Engineer: The surface this antibody Fv covers is a helical stretch and adjoining loop near the C-terminus of a prophage regulatory protein from Alphaproteobacteria.

The target sequence is MQILMKTPDVCAATGMKRPTLYEHMAKGLFPRPIKLGPKLATWPQAEVARMNAARIAGKDEEEIKALVVALTSERKNCV

The starting Fv is VH: QVQLVQSGGEVKKPGASVKVSCKASGYTSSDLSISWVRQAPGQGLEWMGWINSDQGIIKYAQKVQGRVSMTIDTHTSTANMELRSLRSDDTAVYYCAKTVVFYDRSILTLSISVWGQGTTVTVSS VL: DVVMTQSPLSLPVTLGQPASISCRSSQSLVDSLGNSLLSWFQQRPGQSPRRLIYKASDRDSGVPDRFSGSGSGTDFTLKISRVEAEDVGVYYCMQNLQLPPTFGGGTKVEIK

Predicted structure:
Amino acid sequence: MQILMKTPDVCAATGMKRPTLYEHMAKGLFPRPIKLGPKLATWPQAEVARMNAARIAGKDEEEIKALVVALTSERKNCV
Amino acid sequence: QVQLVQSGGEVKKPGASVKVSCKASGYTSSDLSISWVRQAPGQGLEWMGWINSDQGIIKYAQKVQGRVSMTIDTHTSTANMELRSLRSDDTAVYYCAKTVVFYDRSILTLSISVWGQGTTVTVSS
Amino acid sequence: DVVMTQSPLSLPVTLGQPASISCRSSQSLVDSLGNSLLSWFQQRPGQSPRRLIYKASDRDSGVPDRFSGSGSGTDFTLKISRVEAEDVGVYYCMQNLQLPPTFGGGTKVEIK
Repeated sequence: MQILMKTPDVCAATGMKRPTLYEHMAKGLFPRPIKLGPKLATWPQAEVARMNAARIAGKDEEEIKALVVALTSERKNCV
Repeated sequence: QVQLVQSGGEVKKPGASVKVSCKASGYTSSDLSISWVRQAPGQGLEWMGWINSDQGIIKYAQKVQGRVSMTIDTHTSTANMELRSLRSDDTAVYYCAKTVVFYDRSILTLSISVWGQGTTVTVSS
Repeated sequence: DVVMTQSPLSLPVTLGQPASISCRSSQSLVDSLGNSLLSWFQQRPGQSPRRLIYKASDRDSGVPDRFSGSGSGTDFTLKISRVEAEDVGVYYCMQNLQLPPTFGGGTKVEIK
């Protein structure tokens, strides 16, 4: 079962504060949210886990950007 | 920081083979993505191919297709390139380079970033 | 294959002055997201290449801000705002929109 996380949950899981999270999204360093409504931004928990794992592994900025592209592309393959 | 250290230079006769190795350090993952690029004396850069251990994908430049083999040993974090049936115009410095792969659906692009120090291969009679 | 053409082939420069290197591709390097997939590399004498710029204008980590890339589509420029002695070497552009990635012929920068 895939859990969709809201902004506070993502901030807690990643250790980023909200302004940093949005800065990373703008730079392509974190996936953009799936909007379930006009004010309901969510992220698949698996994507957040993948991002954390890449950071822990010491992936560089370009590798992080490549992961973001891959994760976003994979959303289009979900049933 | 990823560092790539290559094997030493070699002198070969025409018709022989050469194997150049490239050891990666600074990775916390066993996955490697490595391009091989060569530079003939006084000349520019020529991409030879790319190998990705994560997905087992290999692409060779058409010019060297059939003469080149690329492998990765994930246990030792070492990429290897073998070039067979050497000719004098294979004389060059051979570089390995860290390559980041961007996939968006079926579109694949290769971003070449950190380079090894180079391995000089001289092919002479 | 995409052909990359650099000019000039040789660029003598005075220390402290700006330098500009041109790269032209035989076809557009713009991807579906609007990025131009063009990189710049510096090869100092006796050394391996070092990436300076990717995606036409994004400076790689640790690259001095006197280096800047510009351009889109088929025409690209690498600028050095103030040339230093350590900037001597050969500069290459590379496209990575299509396989195989292809390089320009190089521009030799030297101090006059």

Analyst: Every structure and binding change here is a computed prediction, not a measurement. Numbering runs sequentially along each chain, without an antibody scheme. Binder residues carry VH or VL, and the others are the target's.

Engineer: With VH F102I, R105L and S111A together in CDR-H3, is predicted binding up, down or flat?

Analyst: Down. In the starting design, VH Phe102 rests against Glu62, Lys65 and Ala66, the VH Arg105 backbone hydrogen-bonds to Ser73, and VH Ser111 hydrogen-bonds to Glu62. The variant loses a ring, a charge and a hydroxyl at once and has no reliable pose, so no single mutation can be blamed.

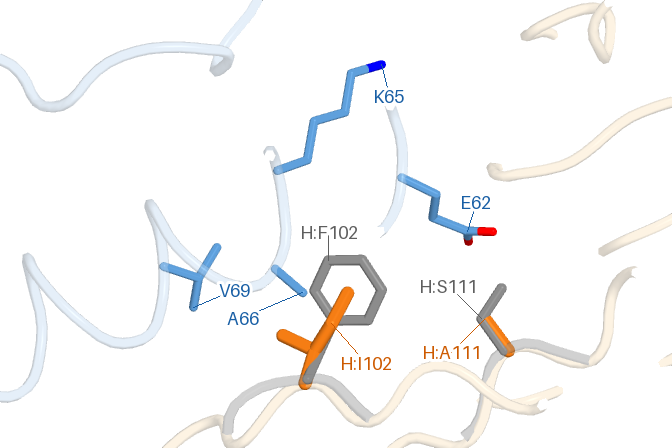
VH F102I and S111A are overlaid on the earlier pose near Glu62, Lys65, Ala66 and Val69, with old side chains gray, new ones orange and target residues blue. Each close-up shows one of several predicted models, with close polar atoms joined by dashes; the text follows the consensus of the predictions, so the two can differ.

Engineer: Would you expect VH S113N, in CDR-H3, to loosen the hold?

Analyst: No, the predicted hold is about unchanged. Serine only grazes Glu62, while the longer asparagine hydrogen-bonds to it. Contacts with Ala57 and Lys59 also appear, but VH Lys98 and VH Phe102 lose some packing, which may offset the gains. The starting design remains the incumbent, our best so far.

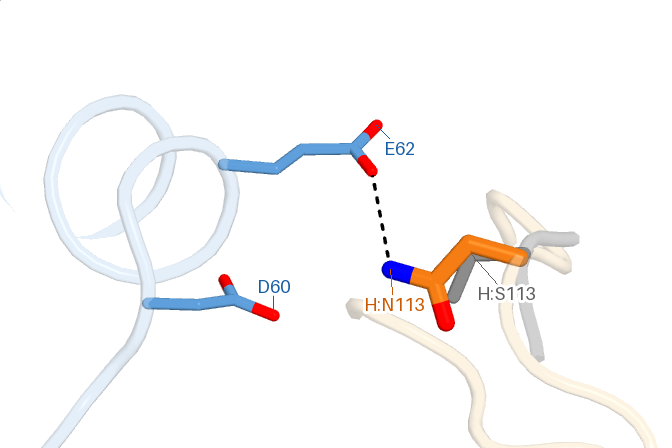
VH S113N is shown with Asp60 and Glu62.

Engineer: Does VH D104E, also in CDR-H3, improve predicted binding?

Analyst: No, it is neither better nor worse. Aspartate skims Val69 and Ser73, and glutamate's extra methylene lets it pack against Val69. It still brings a carboxylate to a nonpolar side chain, which may limit the benefit.

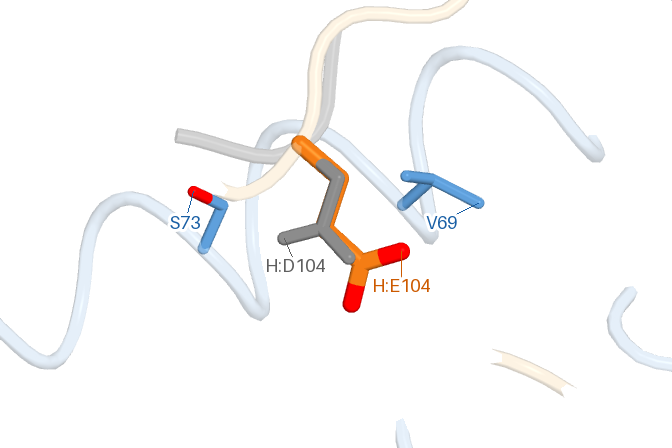
VH D104E is shown with Val69 and Ser73.

Engineer: Does the framework mutation VL Y54F reduce predicted binding?

Analyst: Yes, it does. VL Tyr54 only brushes Glu61, Glu62 and Lys65, yet without its hydroxyl the complex has no dependable pose. A polar tip plausibly suits those charged neighbors, though such light contacts don't fully explain the loss.

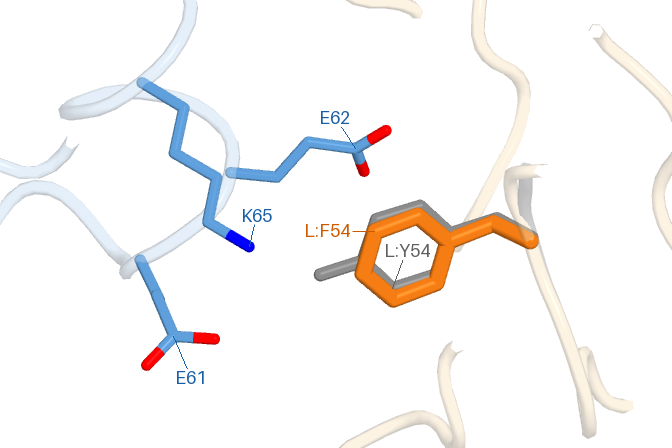
VL Y54F is overlaid on the earlier pose beside Glu61, Glu62 and Lys65.

Engineer: Is VH K98R predicted to bind more tightly than the incumbent?

Analyst: No, less tightly. VH Lys98, at the base of CDR-H3, forms salt bridges with Asp60 and Glu63. Arginine keeps the charge but yields no trustworthy pose, so its broad, flat tip may fit these acids less well than lysine's compact one.

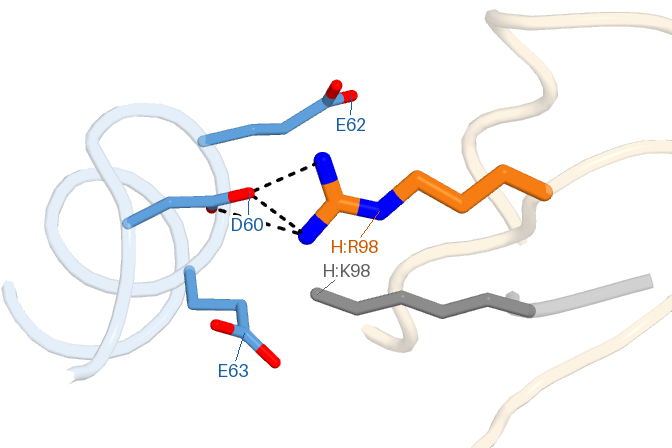
VH K98R is shown with Asp60, Glu62 and Glu63.

Engineer: Where does predicted binding go after VH D104F?

Analyst: Up. Where aspartate hardly reaches Val69 and Ser73, phenylalanine packs against both. VH Phe102 and VL Leu33, in CDR-L1, also close in on Val69. Since glutamate reaches that valine without benefit, the gain probably comes from covering it with a broad, uncharged ring. This variant becomes the incumbent.

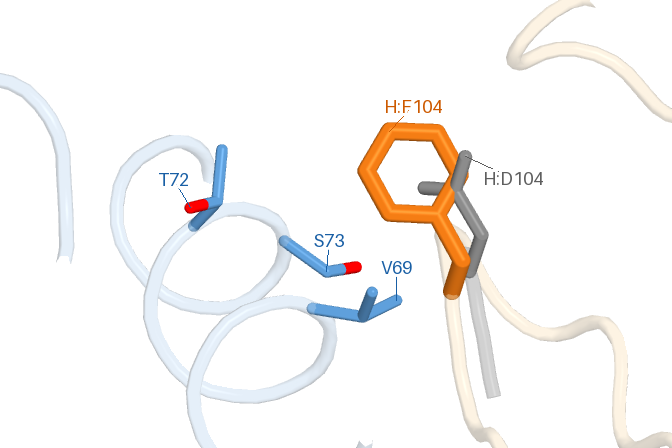
VH D104F is shown with Val69, Thr72 and Ser73.

Engineer: Would you expect VH F102G to weaken the grip?

Analyst: Yes, the predicted grip is far weaker. The ring spans Glu62, Lys65, Ala66 and Val69, and with glycine no clear pose emerges. Removing the side chain presumably uncovers that face of the helix and may also make the loop floppier.

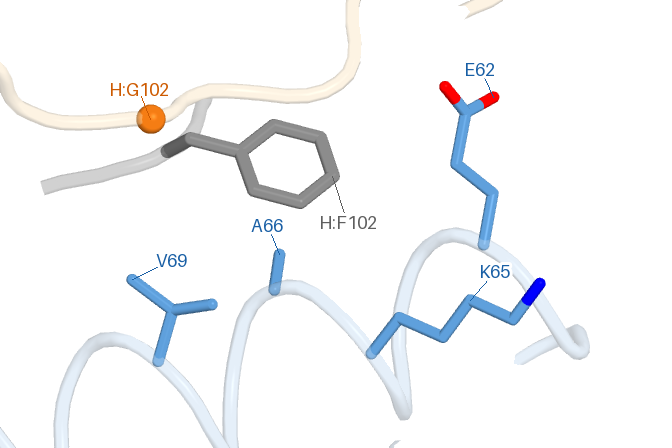
VH F102G is overlaid on the earlier pose by Glu62, Lys65, Ala66 and Val69.

Engineer: Are VH K98H and F104W, with VL D58G in CDR-L2, a predicted improvement?

Analyst: No, a large regression, with no settled pose. Mostly neutral histidine is a doubtful substitute in the salt bridges to Asp60 and Glu63, tryptophan adds bulk at Val69 and Ser73, and glycine removes an acid lying near Lys65. Their effects can't be separated.

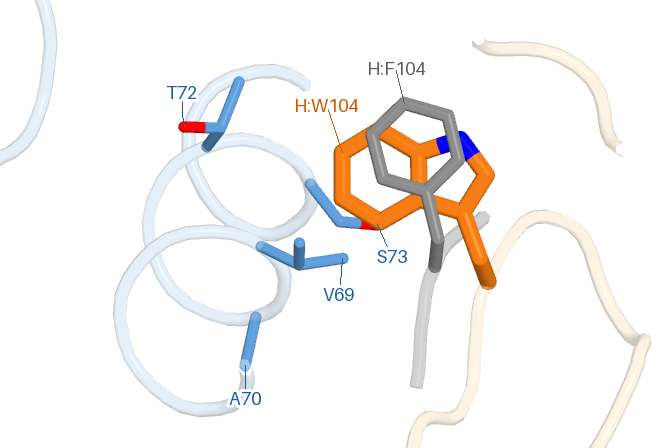
VH F104W is overlaid on the earlier pose near Val69, Ala70, Thr72 and Ser73.

Engineer: Does VH R105I lower predicted binding?

Analyst: Yes, sharply, and the pose becomes uncertain. VH Arg105 sits close to the like-charged Lys76, so removing its charge might look helpful. But it also packs against that lysine and bonds to Ser73 through its backbone. Shorter, branched isoleucine may disturb both.

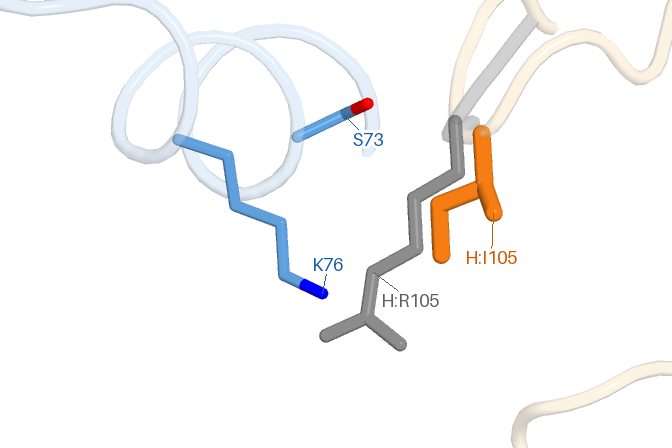
VH R105I is overlaid on the earlier pose beside Ser73 and Lys76.

Engineer: Does VH F102W bind more tightly than the incumbent in the predictions?

Analyst: Yes, more tightly. Tryptophan keeps the packing on Glu62, Lys65, Ala66 and Val69 and adds a hydrogen bond to Glu62, which its ring NH can donate and phenylalanine cannot. That seems to outweigh the hydrogen bonds lost from VH Ser29 to Lys59 and from VL Tyr54 to Lys65. It is the new incumbent.

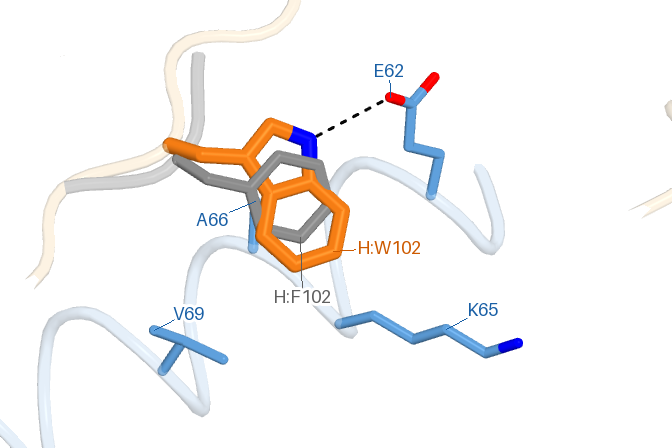
VH F102W is shown with Glu62, Lys65, Ala66 and Val69.

Engineer: With VH W102L, F104D and L108T, all in CDR-H3, is predicted binding up, down or flat?

Analyst: Far down. Leucine retains only the packing on Glu62, and aspartate leaves Val69 and Ser73, merely grazing Arg50. VH position 108 has no lasting contact either way. The binder shifts, and VH Arg105 loses its bond to Ser73. Giving up both rings is the likely cause, though these mutations aren't isolated here.

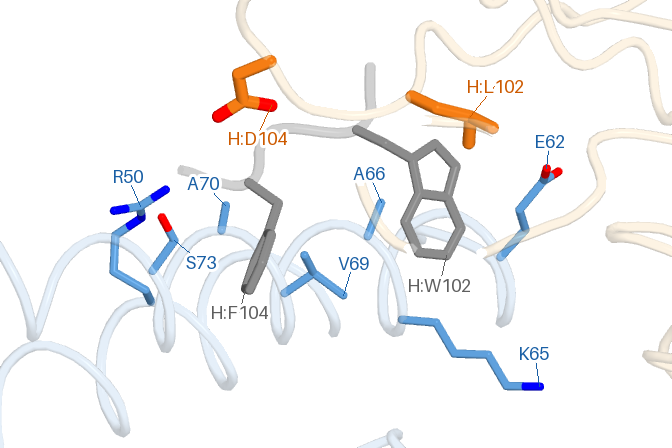
VH W102L and F104D are shown with Arg50, Glu62, Lys65, Ala66, Val69 and Ser73.

Engineer: Would you expect VH V100K and F104L, with VL Y54R, to loosen the hold?

Analyst: Yes, the predicted hold loosens greatly, leaving no credible pose. In the incumbent, VH Val100 in CDR-H3 lies against Glu62 and Glu63, and VL Tyr54 against Glu62. Positive charges look apt there, but long side chains may not fit. The ring over Val69 goes too, so the cause is unresolved.

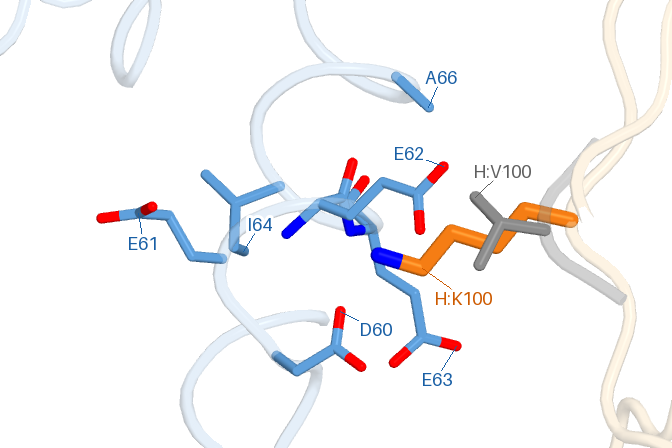
VH V100K is overlaid on the earlier pose near Asp60, Glu61, Glu62 and Glu63.

Engineer: Does VH Q55E, in CDR-H2, represent a predicted improvement?

Analyst: No, a regression. Neither glutamine nor glutamate makes lasting contact with the target, and VH Asp31 in CDR-H1 even gains a salt bridge to Lys59. The contacts don't explain this result.

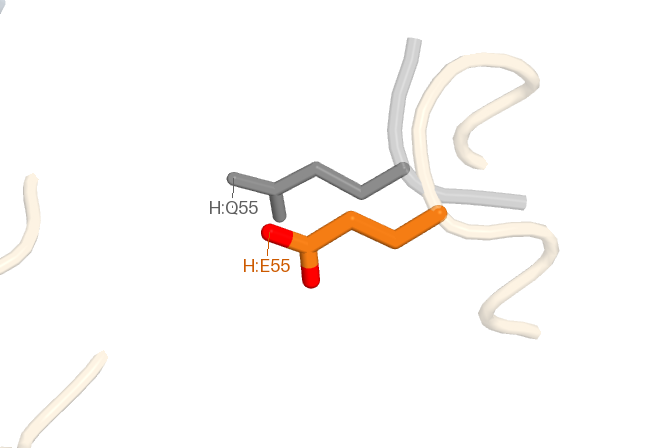
VH Q55E is shown with no target residue close enough to draw.

Engineer: Does VH Y27F, in CDR-H1, reduce predicted binding?

Analyst: Yes, it reduces it. VH Tyr27 hydrogen-bonds to Lys59 and Glu63 and leans on Lys59, whereas phenylalanine keeps no stable contact. The hydroxyl apparently holds the ring in place. The salt bridge from VH Asp31 to Lys59 appears again without making up the loss.

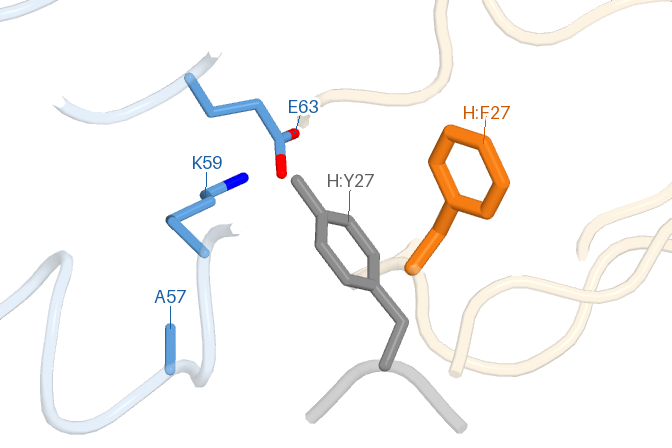
VH Y27F is shown with Ala57, Lys59 and Glu63.

Engineer: Is the variant with VH V100K, W102Y and R105G predicted to bind more tightly than the incumbent?

Analyst: No, far less tightly, and its placement is unreliable. It alters the valine against Glu62 and Glu63, the tryptophan bonded to Glu62, and the arginine at Ser73. With three contact points changed together, this says little about tyrosine alone.

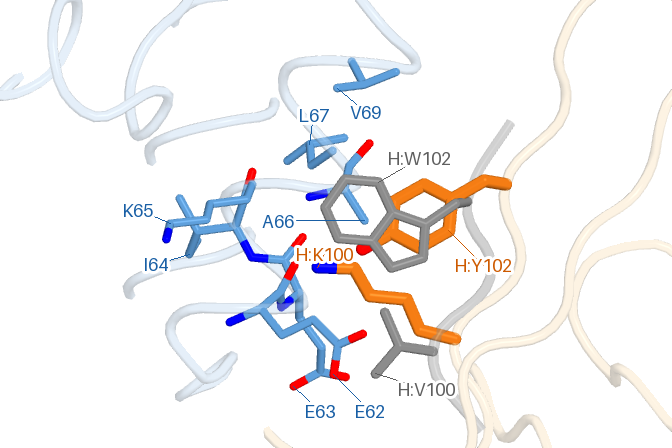
VH W102Y and V100K are overlaid on the earlier pose near Glu62, Glu63, Lys65, Ala66 and Val69.

Engineer: Which way does predicted binding move after VH Y27V, F104P and R105K?

Analyst: Down. Valine loses the hydrogen bonds to Lys59 and Glu63, and proline loses the packing on Val69 and Ser73. Lysine trades the backbone bond to Ser73 for a salt bridge with Glu74, while VH Tyr103 settles against Val69. The new contacts seem insufficient to replace the old.

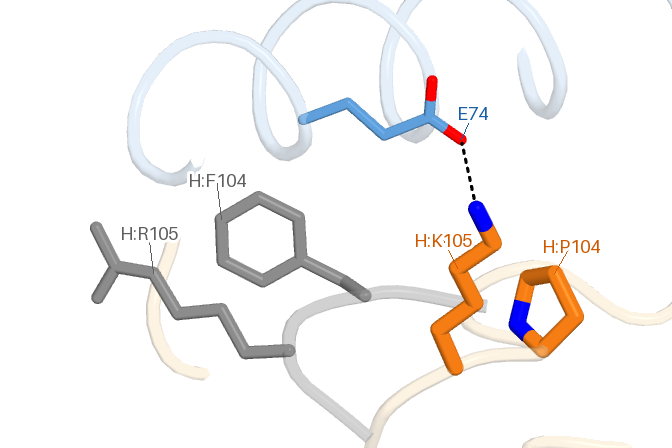
VH R105K and F104P are shown with Glu74, the earlier binder overlaid on the new pose.

Engineer: Would you expect VH K98G and Y103S, with VL Y54F, to slacken the hold?

Analyst: Yes, the predicted loss is large, with no convincing pose. Glycine cannot bridge to Asp60 and Glu63, and VL Y54F already costs binding alone in the starting design. VH Tyr103, in CDR-H3, only skims Val69, Ala70, Ser73 and Asn77, and its share of the loss is unknown.

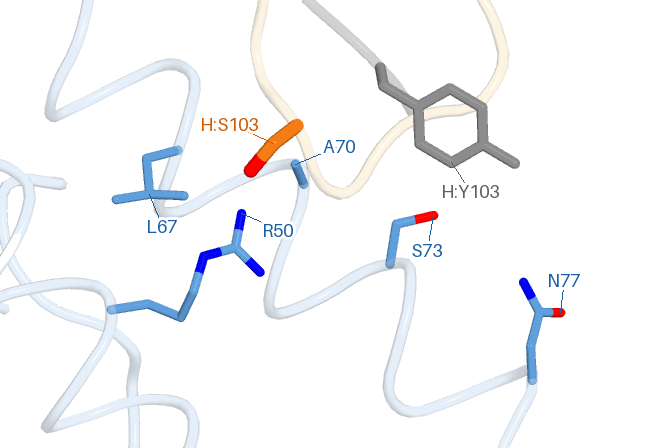
VH Y103S is overlaid on the earlier pose near Arg50, Leu67, Ala70, Ser73 and Asn77.

Engineer: Do VH Y103K and F104Y, with VL L97T in CDR-L3, improve predicted binding?

Analyst: Yes, an improvement, and this variant becomes the incumbent. VH Tyr104 preserves the ring's packing on Val69 and Ser73. VH Lys103 touches the helix only lightly, like its predecessor, and VL position 97 has no persistent contact before or after. VH Asp31 bridges to Lys59, but it does so in weaker variants too. The contacts don't reveal which mutation helps.

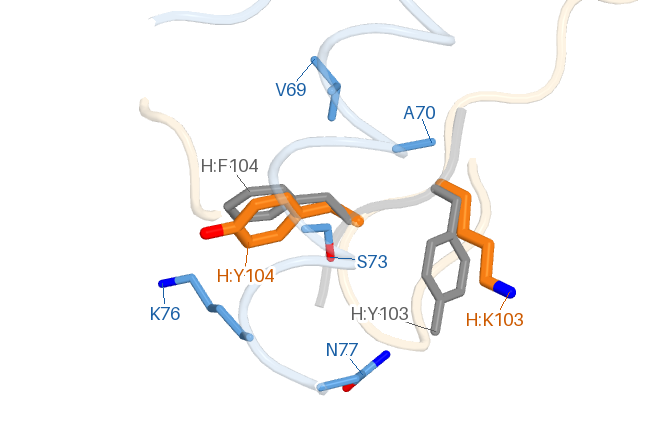
VH F104Y and Y103K are shown with Val69, Ala70, Ser73, Lys76 and Asn77.

Engineer: Which design is best overall?

Analyst: That one, which differs from the start by VH F102W, Y103K and D104Y and VL L97T. It has a confidently modelled interface and is predicted to bind far better than the starting Fv.

Its sequence is VH: QVQLVQSGGEVKKPGASVKVSCKASGYTSSDLSISWVRQAPGQGLEWMGWINSDQGIIKYAQKVQGRVSMTIDTHTSTANMELRSLRSDDTAVYYCAKTVVWKYRSILTLSISVWGQGTTVTVSS VL: DVVMTQSPLSLPVTLGQPASISCRSSQSLVDSLGNSLLSWFQQRPGQSPRRLIYKASDRDSGVPDRFSGSGSGTDFTLKISRVEAEDVGVYYCMQNTQLPPTFGGGTKVEIK

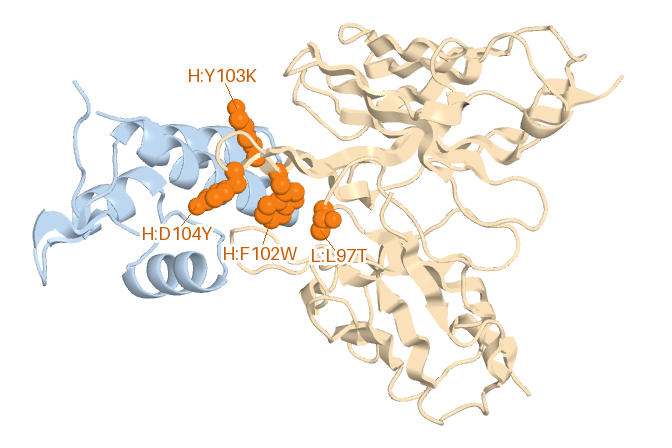
The whole final complex has the target in pale blue and the binder in pale orange, with side chains that differ from the start as orange spheres.

Engineer: What does this target want from a binder?

Analyst: The predictions favor two aromatic rings along the helix. Tryptophan at VH 102 covers Glu62 through Val69 and hydrogen-bonds to Glu62, while phenylalanine or tyrosine at VH 104 covers Val69 and Ser73.

At the acidic end, they favor lysine at VH 98 for Asp60 and Glu63, with compact VH Val100 alongside and VH Ser111 and VL Arg51 pairing with Glu62. They also favor keeping the hydroxyls of VH Tyr27 and VL Tyr54, and keeping VH Arg105 at Ser73 despite the nearby Lys76. In the final model, VH Thr28 bonds to the Ala57 backbone and VL Asp58 bridges to Lys65.

They disfavor glycine at VH 102, isoleucine at VH 105, glutamate at VH 55 and even arginine at VH 98, and an acid at VH 104 trails phenylalanine. An added hydrogen bond or salt bridge does not by itself ensure better predicted binding, so it is best sought while keeping the existing packing.